# An antibody Fv against a PadR family regulator, substitution by substitution

A tyrosine projects from a helix of the target and meets both CDR-H1 and CDR-H3 of the starting antibody Fv. The target is a DNA-binding PadR family transcriptional regulator from Nonomuraea fuscirosea.

Target sequence: MARGNQELSRCADVALLVLISLAEGQKHGYRMIGDIEEFSGTSLEPGTLYGKLMRLAEDGLIEAVQSVERHRPYRITEAGRDALREQLDLLRRIERAGVDRVALKPA

Starting Fv: VH: QVQLVQSGAEVKKPGASVKVSCKASGYTEDIDTFHWVRQAPGQGLEWMGRIIVDFGRTKYAPRLQDRVTMTRDTSTSTVYMELSSLRSEDTAVYYCARSLWSEEDYNSEMKYWGQGTTVTVSS VL: DVVMTQSPLSLPVTLGQPASISCKSSQSLLDSDDDTYLNWFQQRPGQSPRRLIYKVSNRASGVPDRFSGSGSGTDFTLKISRVEAEDVGVYYCMQYLDGRYTFGQGTRLEIK

Folding the sequences together gives this model.
């Protein structure tokens, strides 16, 4: 804590990362952990993932898929895709403003 | 019922390595994670690291990351912890602890514990 | 790293009397969904640790109702309403919010 800025090192919202992973295609939780780490660098703990999955499912943004396997894969719903698009649009605006302003002189 | 059975006691010299096994039984859930926790004589519990069995992803305590390796053998439901470059300070009881996560039980952090393996490092 | 501080480190108690163990974290253990990542473990003499309480206040299966957990943010308490002989041992709190796991120093409960 005495070194570095912990506020700036916070990873992206886990809910957003889950929606991004499931937008690629339905998958099991363990594959989400791997996928999320690959595209975001975020090391997600399994307990955190499952807590978020249950919340997202309760909100209707994802759903479990019926499967003959013991573990059910999840998929993003239409509402989930809409929520994802909205958040990505917001992040795009934030990124654009940040890039423009960091280029202002003097640094 | 979930049971964890660890390998037997080890006596090692400084500079050697030790590999402790933890064999699991019982029901398989969505994600299966094993932690290793050690306890030096008269001391408290120290987390060493964990392995997520489903794809072998590890995370280690920074203090130990250069000396510890955790692996798994899914065909025998066994995980391993190897600690290299042993020092007398590594004398401890080494525990494995298991977390099983599913939709029905995602509050499973270190729910199951092995019996412990005593590792003694002496000249 | 999150530091977990227990008090007292030694707790002599008379049989049948209540006991209370404090655990404080160096930072909040609350996540964005209002879950709090704090567990309690019991280690009886010569035995492996056993989970007593998960997420602050939930008793693990098989744990007597004389054990209860409470607290929020950074301050947590384990209570035993009436201490029995089988409660002798060391009690640990553990945080697991940041994906790195930290135990408190332990509180040794003894019968006077």
């Amino acid at each position: 804590m005495a070194r570095g800025n912990q506020e700036l090192s916070r990873c992206a919202d886990v809910a957003l990362l889950v929606l991004i992973s499931l937008a690629e295609g339905q998958k099991h939780g363990y594959r989400m952990i791997g996928d999320i780490e690959e595209f975001s660098g975020t090391s997600l703990e399994p307990g955190t993932l499952y807590g978020k999955l249950m919340r997202l499912a309760e909100d209707g943004l994802i759903e479990a898929v019926q499967s003959v396997e013991r573990h059910r894969p999840y998929r993003i719903t239409e509402a989930g895709r809409d929520a994802l698009r909205e958040q990505l649009d917001l992040l795009r605006r934030i990124e654009r403003a940040g890039v423009d302003r960091v280029a202002l002189k003097p640094a | 019922q979930v049971q964890l059975v660890q390998s037997g006691a080890e006596v090692k010299k400084p500079g050697a390595s030790v590999k402790v096994s933890c064999k699991a039984s019982g029901y398989t859930e969505d994600i299966d994670t094993f932690h290793w926790v050690r306890q030096a004589p008269g001391q408290g519990l120290e987390w060493m690291g964990r392995i997520i069995v489903d794809f072998g992803r590890t995370k280690y305590a920074p203090r130990l990351q250069d000396r510890v390796t955790m692996t798994r053998d899914t065909s025998t439901s066994t995980v391993y912890m190897e600690l290299s470059s042993l020092r007398s300070e590594d004398t401890a009881v080494y525990y494995c602890a298991r977390s099983l996560w599913s939709e029905e039980d995602y509050n499973s952090e270190m729910k199951y514990w092995g019996q412990g393996t005593t590792v003694t490092v002496s000249s | 790293d999150v530091v977990m501080t227990q008090s007292p480190l030694s707790l002599p108690v008379t049989l049948g009397q209540p006991a209370s163990i404090s655990c404080k974290s160096s930072q909040s253990l609350l996540d964005s969904d209002d879950d709090t990542y704090l567990n309690w473990f019991q280690q009886r003499p010569g035995q492996s640790p056993r989970r007593l309480i998960y997420k602050v206040s939930n008793r693990a299966s098989g744990v007597p109702d004389r054990f209860s957990g409470s607290g929020s943010g950074t301050d947590f308490t384990l209570k035993i309403s009436r201490v029995e002989a089988e409660d002798v041992g060391v009690y640990y709190c553990m945080q697991y919010l940041d994906g790195r796991y930290t135990f408190g120093q332990g509180t040794r409960l003894e019968i006077k």

That tyrosine is Y50. With Y30, P46 and G47, it offers a surface of rings and exposed backbone, flanked by the acidic E37 and E45 and the basic K52 and R72. Binder residues carry the label HC (heavy chain) or LC (light chain), and unlabelled residues belong to the target. Numbering runs sequentially along each chain and follows no antibody scheme.

All structures and changes in binding here come from computation, not experiment. Each design is built from and compared with the reference, the best design so far, which at first is the starting Fv.

## 1. HC W101Y

HC W101Y is predicted to be advantageous. In CDR-H3, the tryptophan lies against P46, G47 and Y50, and the tyrosine keeps the same partners. The smaller ring may fit this surface more comfortably, though the contacts alone do not explain the gain. This design becomes the reference.

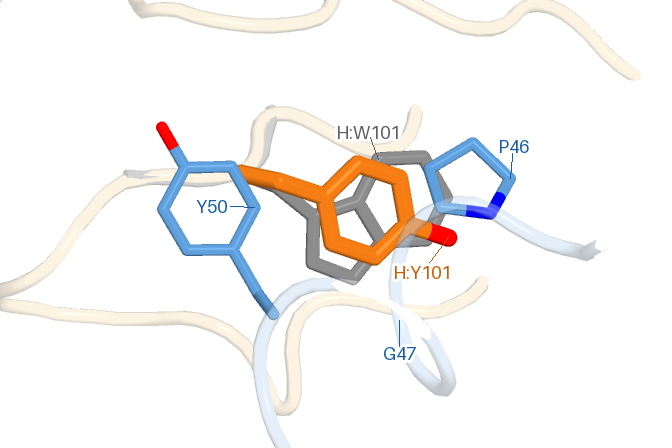
HC W101Y, with the old side chain in gray, the new one in orange, and target residues P46, G47 and Y50 in blue. Dashes in these pictures mark polar contacts in a single prediction; the text follows the consensus of the predictions, so the two can differ.

## 2. LC S32D

With LC S32D, predicted binding is essentially unchanged. The CDR-L1 serine hydrogen-bonds to K52, whereas the aspartate forms a salt bridge with R10. Elsewhere, HC Y27 gains contact with R70, but HC R57 stops resting against E37 and HC K59 loses a hydrogen bond to S43. Gains and losses appear to cancel, so a new salt bridge need not mean a better design. The serine stays.

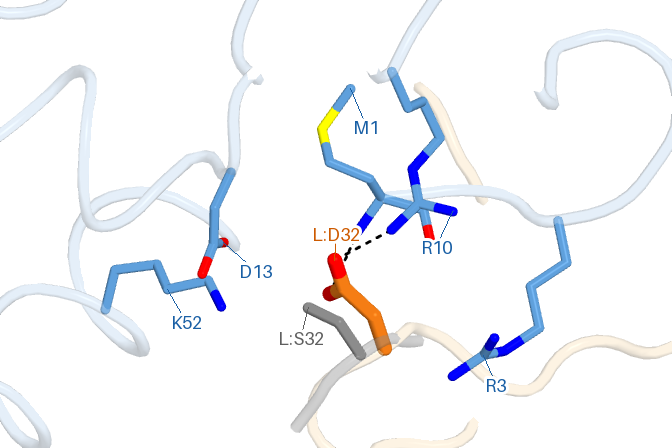
LC S32D with target residues including R10 and K52.

## 3. HC T28Q

HC T28Q is predicted to be tolerated, without benefit. This CDR-H1 threonine has no consistent partner, and the longer glutamine only grazes R70, probably too lightly to matter. The reference stands.

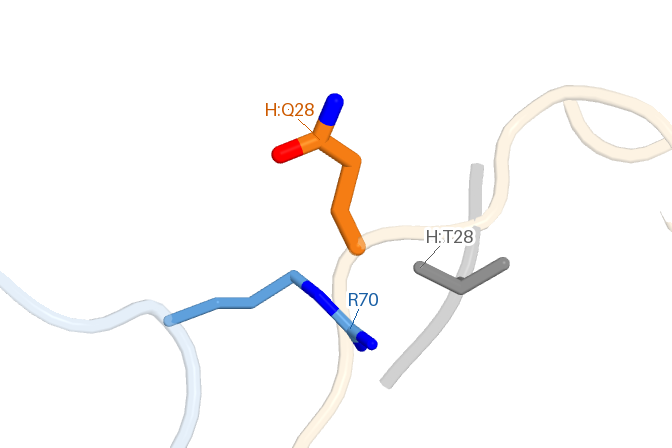
HC T28Q beside target R70.

## 4. LC G99K

LC G99K is predicted to destabilize the complex severely. The CDR-L3 glycine just brushes E45, while the lysine settles against S43 and forms no salt bridge with that glutamate. HC D54 also loses contact with Y30, and LC D33 loses its salt bridge to R55. A plausible cost is bringing a charge into the interface without pairing it. The substitution is dropped.

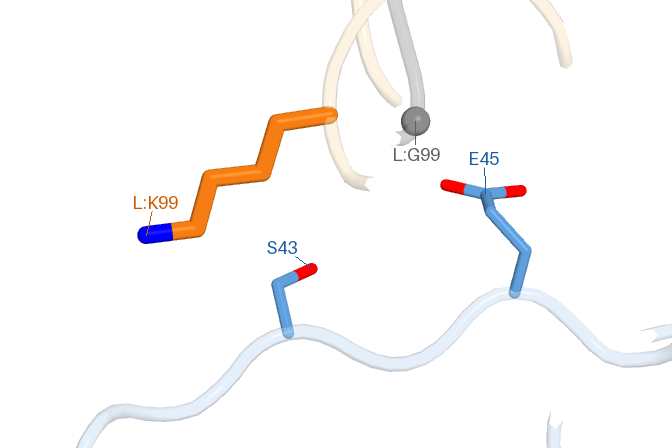
LC G99K with target S43 and E45.

## 5. HC I31Y + LC D33Y + LC Y37S

Predicted binding is reduced by HC I31Y + LC D33Y + LC Y37S. In CDR-H1, HC Y31 keeps the isoleucine's contacts with G29, Y30 and Y50 but exchanges P46 for H71. In CDR-L1, LC Y33 gives up the aspartate's salt bridges to K52 and R55, instead lying against V14, T48 and K52 and hydrogen-bonding to the V14 backbone. LC S37 loses the tyrosine's faint contact with T48.

The binder shifts on the target, and packing is lost between HC F55 and I33 and between HC R57 and E37. Removing an acid from a basic patch is a likely cost, but the three effects cannot be separated. None of the substitutions is kept.

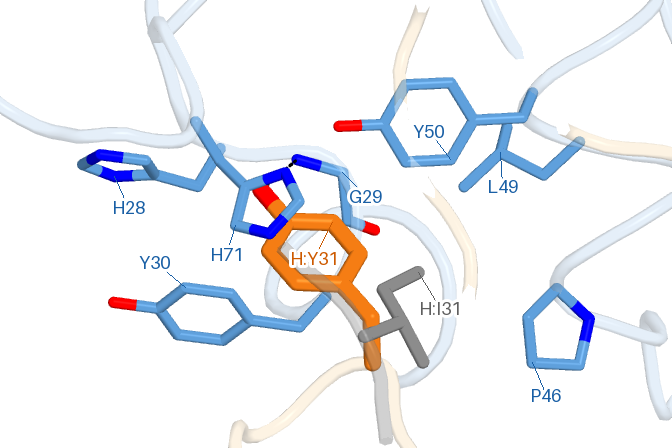
HC I31Y with target residues including G29, Y30, P46, Y50 and H71.

## 6. HC E29F

HC E29F is predicted to be damaging. The CDR-H1 glutamate makes only glancing contact with H71, and the phenylalanine finds no lasting partner. HC Y27 gains R70, but HC Y101 comes away from Y50, and the contacts of HC R57 with E37 and HC K59 with S43 are diminished or lost. An acid probably suits the basic R70 to R72 loop better than an unpartnered hydrophobic ring does. The glutamate remains.

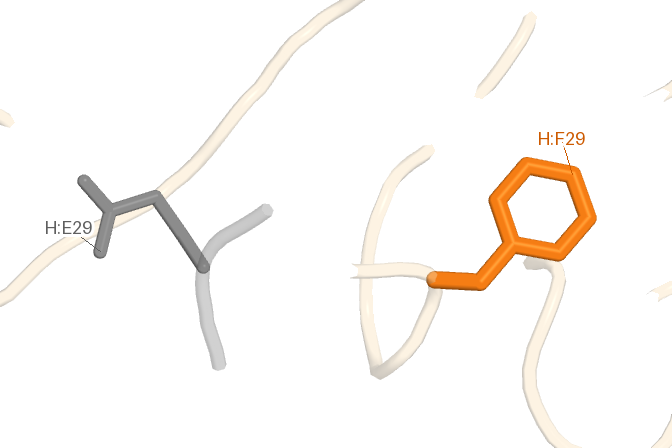
HC E29F, with the old binder laid onto the new pose and no target residue near enough to draw.

## 7. HC S102V

HC S102V reduces predicted binding. The CDR-H3 serine lightly touches Y50, while the valine makes no stable contact, and neighbouring HC E103 loses its contact with M54. These small changes explain little, although a branched side chain might alter the shape of the loop. The reference keeps its serine.

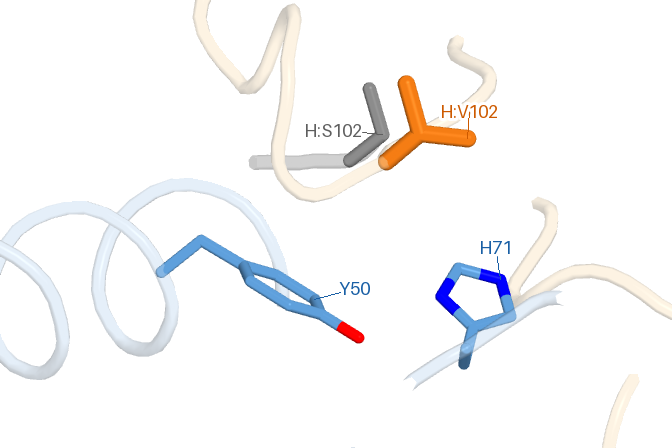
HC S102V with target Y50 and H71.

## 8. LC G99M

LC G99M is predicted to destabilize the complex. Where the glycine skims E45, methionine leans on S43, as lysine does in design 4. HC D54 again loses Y30, HC R57 no longer lies against E37, and the hydrogen bond from HC K59 to S43 disappears. Since methionine is neutral, charge cannot be the whole problem at this position. A long, flexible chain directed at S43 may disturb the heavy-chain contacts. The design is set aside.

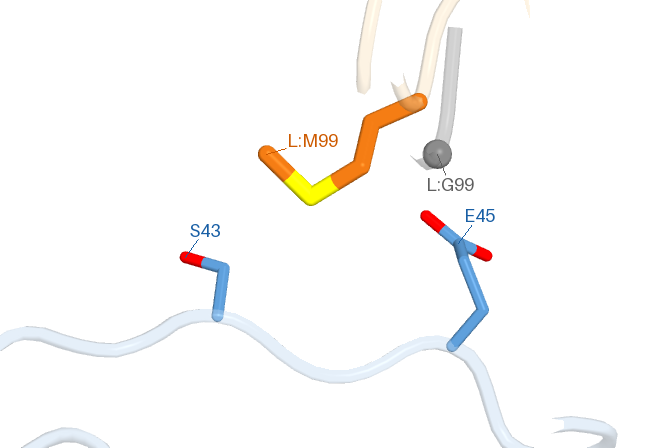
LC G99M with target S43 and E45.

## 9. HC D30N

Predicted binding falls with HC D30N. The CDR-H1 aspartate sits against Y50 and H71 and hydrogen-bonds to Y50. Asparagine has only a backbone hydrogen bond with H71, and HC R57 also loses its packing against E37. The two side chains are nearly the same size, which suggests that the charged carboxylate is the better partner for the Y50 hydroxyl. The reference is unchanged.

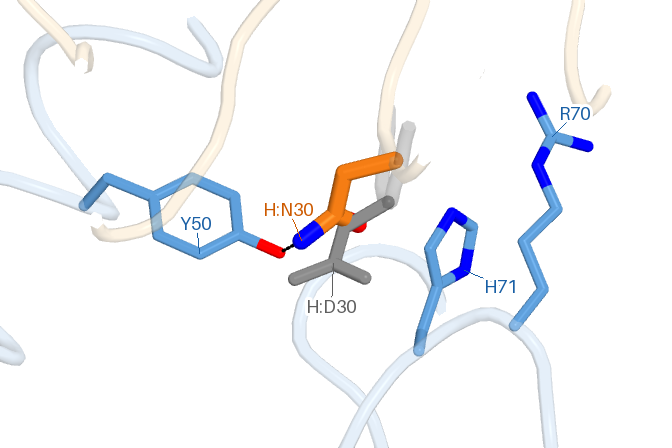
HC D30N with target Y50, R70 and H71.

## 10. HC R57K

HC R57K is predicted to be tolerated. In CDR-H2, lysine preserves the arginine's salt bridge to E37 without lying as closely against it, and LC D33 loses a backbone hydrogen bond with R55. Positive charge seems to be the main requirement here. With no advantage to the lysine, the arginine stays.

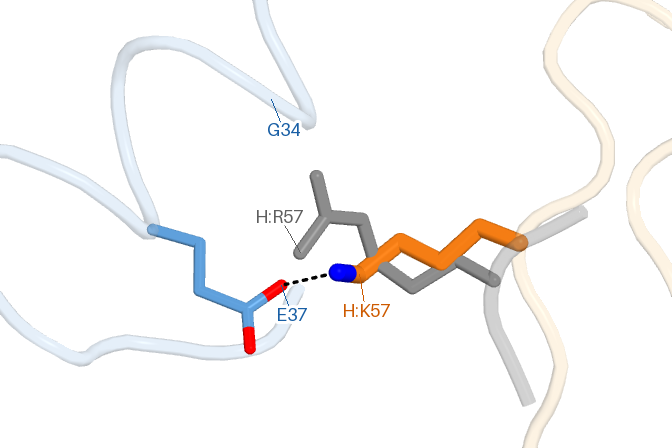
HC R57K with target G34 and E37.

## 11. LC G99Y

LC G99Y is predicted to stabilize the complex. In place of the glycine's marginal contact with E45, the tyrosine lies across E45 and G47 and hydrogen-bonds to the T48 backbone. HC D30 and HC R57 gain hydrogen bonds to the backbones of G29 and L44, respectively. Against this, HC K59 loses its bond to S43, and packing loosens between HC R57 and E37 and between LC D33 and K52.

Lysine and methionine both end up at S43, so added bulk is evidently not enough. A flat ring can cover the backbone that G47 leaves exposed, and the hydrogen bond probably helps hold it there. This design is the new reference.

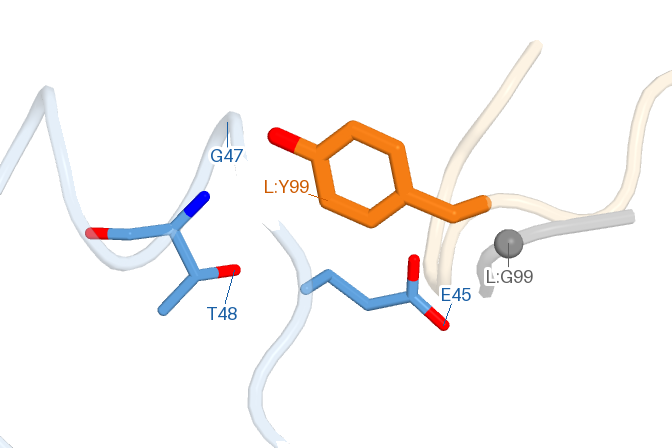
LC G99Y with target E45, G47 and T48, the old binder laid onto the new pose.

## 12. HC D30E + HC G56D + LC Y37H

Predicted binding is improved by HC D30E + HC G56D + LC Y37H. HC E30 retains the aspartate's hydrogen bond to Y50 and its packing with Y50 and H71. It now rests against H28 and Y30 instead of G29, and gives up backbone hydrogen bonds with G29, Y30 and H71. Neither HC position 56 in CDR-H2 nor LC position 37 in CDR-L1 has a steady partner before or after.

Elsewhere, HC E103 trades its R72 salt bridge and Y74 hydrogen bond for a bond to the R72 backbone, and HC E29 loses a backbone bond with H71. The longer acid makes the most visible change, but the other two substitutions could act indirectly, so the credit belongs to the set. All three enter the reference.

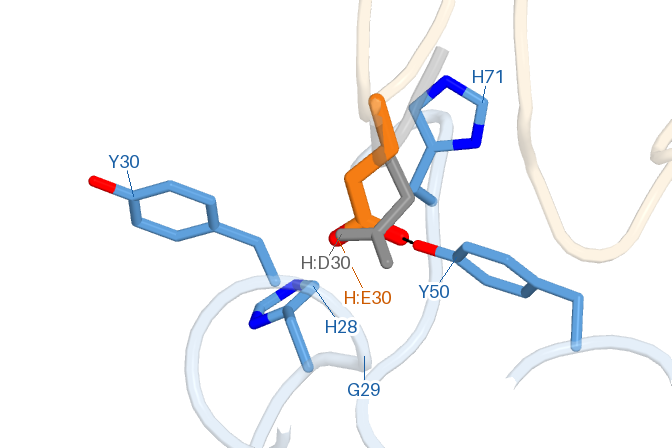
HC D30E with target H28, G29, Y30, Y50 and H71.

## 13. LC Y99G

The reversion LC Y99G is predicted to be damaging. The ring's contacts with E45 and G47 and the hydrogen bond to T48 vanish, leaving only a light touch on E45. HC E103 recovers its earlier bonds to R72 and Y74, and HC E30 gains one to the G29 backbone, but these apparently do not compensate. Reverting a single residue tests its contribution, and the tyrosine still earns its place in the reference.

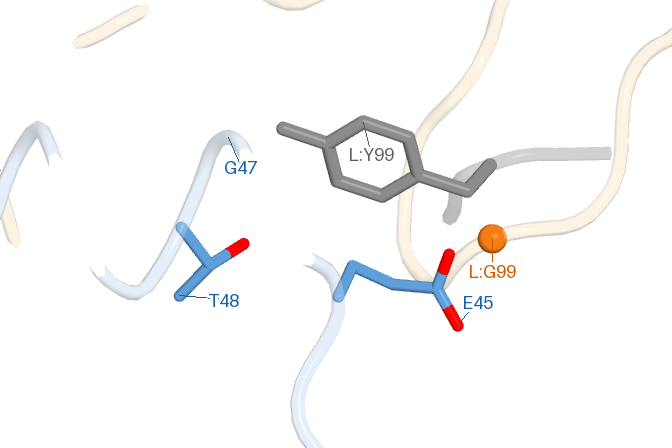
LC Y99G with target E45, G47 and T48.

## 14. HC E103M

HC E103M leaves predicted binding about the same. The CDR-H3 glutamate touches H71 and bonds to the R72 backbone, while methionine moves to a hydrophobic patch formed by L53, M54, A57 and Y74. HC E30 picks up a salt bridge with R72 and a hydrogen bond to Y74 but leaves Y30, and HC R57 loses S43 and L44. The polar and hydrophobic arrangements seem roughly equivalent, and the glutamate is retained.

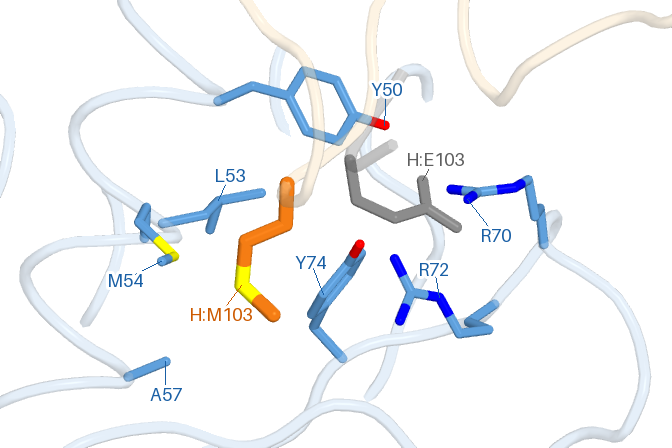
HC E103M with target residues including L53, M54, A57, R72 and Y74.

## 15. HC I52L + HC R57K + LC Y99G

Together, HC I52L + HC R57K + LC Y99G are predicted to destabilize the complex. In CDR-H2, HC L52 meets P46 just as the isoleucine does, and HC K57 keeps the E37 salt bridge but lacks the arginine's contacts with S43 and L44. LC G99 again forfeits the tyrosine's hold on E45, G47 and T48, and HC E30 loses its hydrogen bond to Y50. Design 13 suggests that removing the tyrosine could account for the decline, leaving the leucine's effect unknown. Nothing is carried forward.

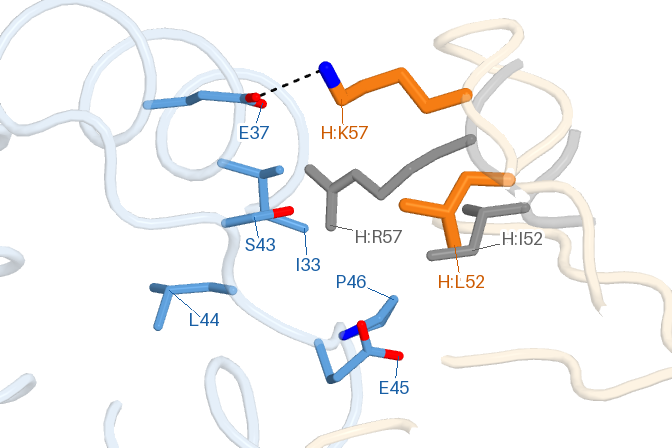
HC I52L + HC R57K with target residues including E37, S43, L44 and P46.

## 16. HC Y101L

With HC Y101L, predicted binding is reduced. Leucine still reaches P46 and Y50 from CDR-H3 but loses the tyrosine's contact with G47. New bonds from HC E30 to the G29 and Y30 backbones, and a contact between HC E103 and Y50, do not make up the difference. Both tryptophan and tyrosine span P46, G47 and Y50, so a flat ring probably covers this surface better than a branched chain. The tyrosine stays.

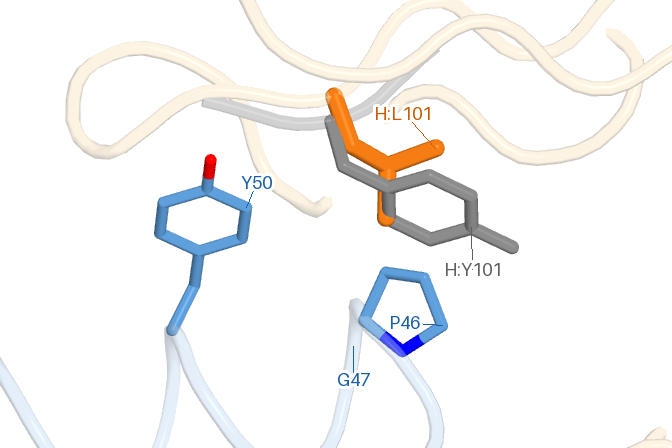
HC Y101L with target P46, G47 and Y50.

## The final design and what the target wants

The best design overall is design 12, which differs from the start by HC D30E + HC G56D + HC W101Y + LC Y37H + LC G99Y. Its predicted binding is greatly improved over that of the starting Fv, although the interface is modelled with only moderate confidence.

Final Fv: VH: QVQLVQSGAEVKKPGASVKVSCKASGYTEEIDTFHWVRQAPGQGLEWMGRIIVDFDRTKYAPRLQDRVTMTRDTSTSTVYMELSSLRSEDTAVYYCARSLYSEEDYNSEMKYWGQGTTVTVSS VL: DVVMTQSPLSLPVTLGQPASISCKSSQSLLDSDDDTHLNWFQQRPGQSPRRLIYKVSNRASGVPDRFSGSGSGTDFTLKISRVEAEDVGVYYCMQYLDYRYTFGQGTRLEIK

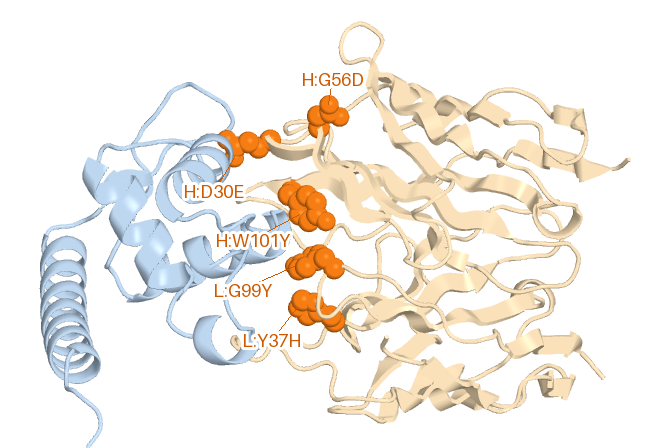
The whole final complex, with the target in pale blue, the binder in pale orange, and side chains that differ from the start as orange spheres.

The predictions favor aromatic rings over the target surface from E45 to Y50. Tyrosine is the best residue tried at HC position 101, where it covers P46, G47 and Y50, and at LC position 99, where it covers E45 and G47 and bonds to the T48 backbone. They also favor an acid at HC position 30 to hydrogen-bond with Y50, although glutamate outperforms aspartate only as part of a combined change. HC I31, HC I52, HC F55 and HC Y106 extend the modelled packing, but none is tested alone.

Around this core, the models pair opposite charges. HC R50 and HC K59 face E45, and HC R57 faces E37, where lysine is also tolerated. LC D33, LC D35 and HC E29 meet K52, R55 and R70, respectively. There appears to be some freedom at HC positions 28 and 103 and at LC position 32.

The predictions disfavor glycine, methionine and especially lysine at LC position 99, leucine at HC position 101, and a neutral amide at HC position 30. They also argue against hydrophobic side chains that find nothing on the target to cover, as with HC E29F and HC S102V.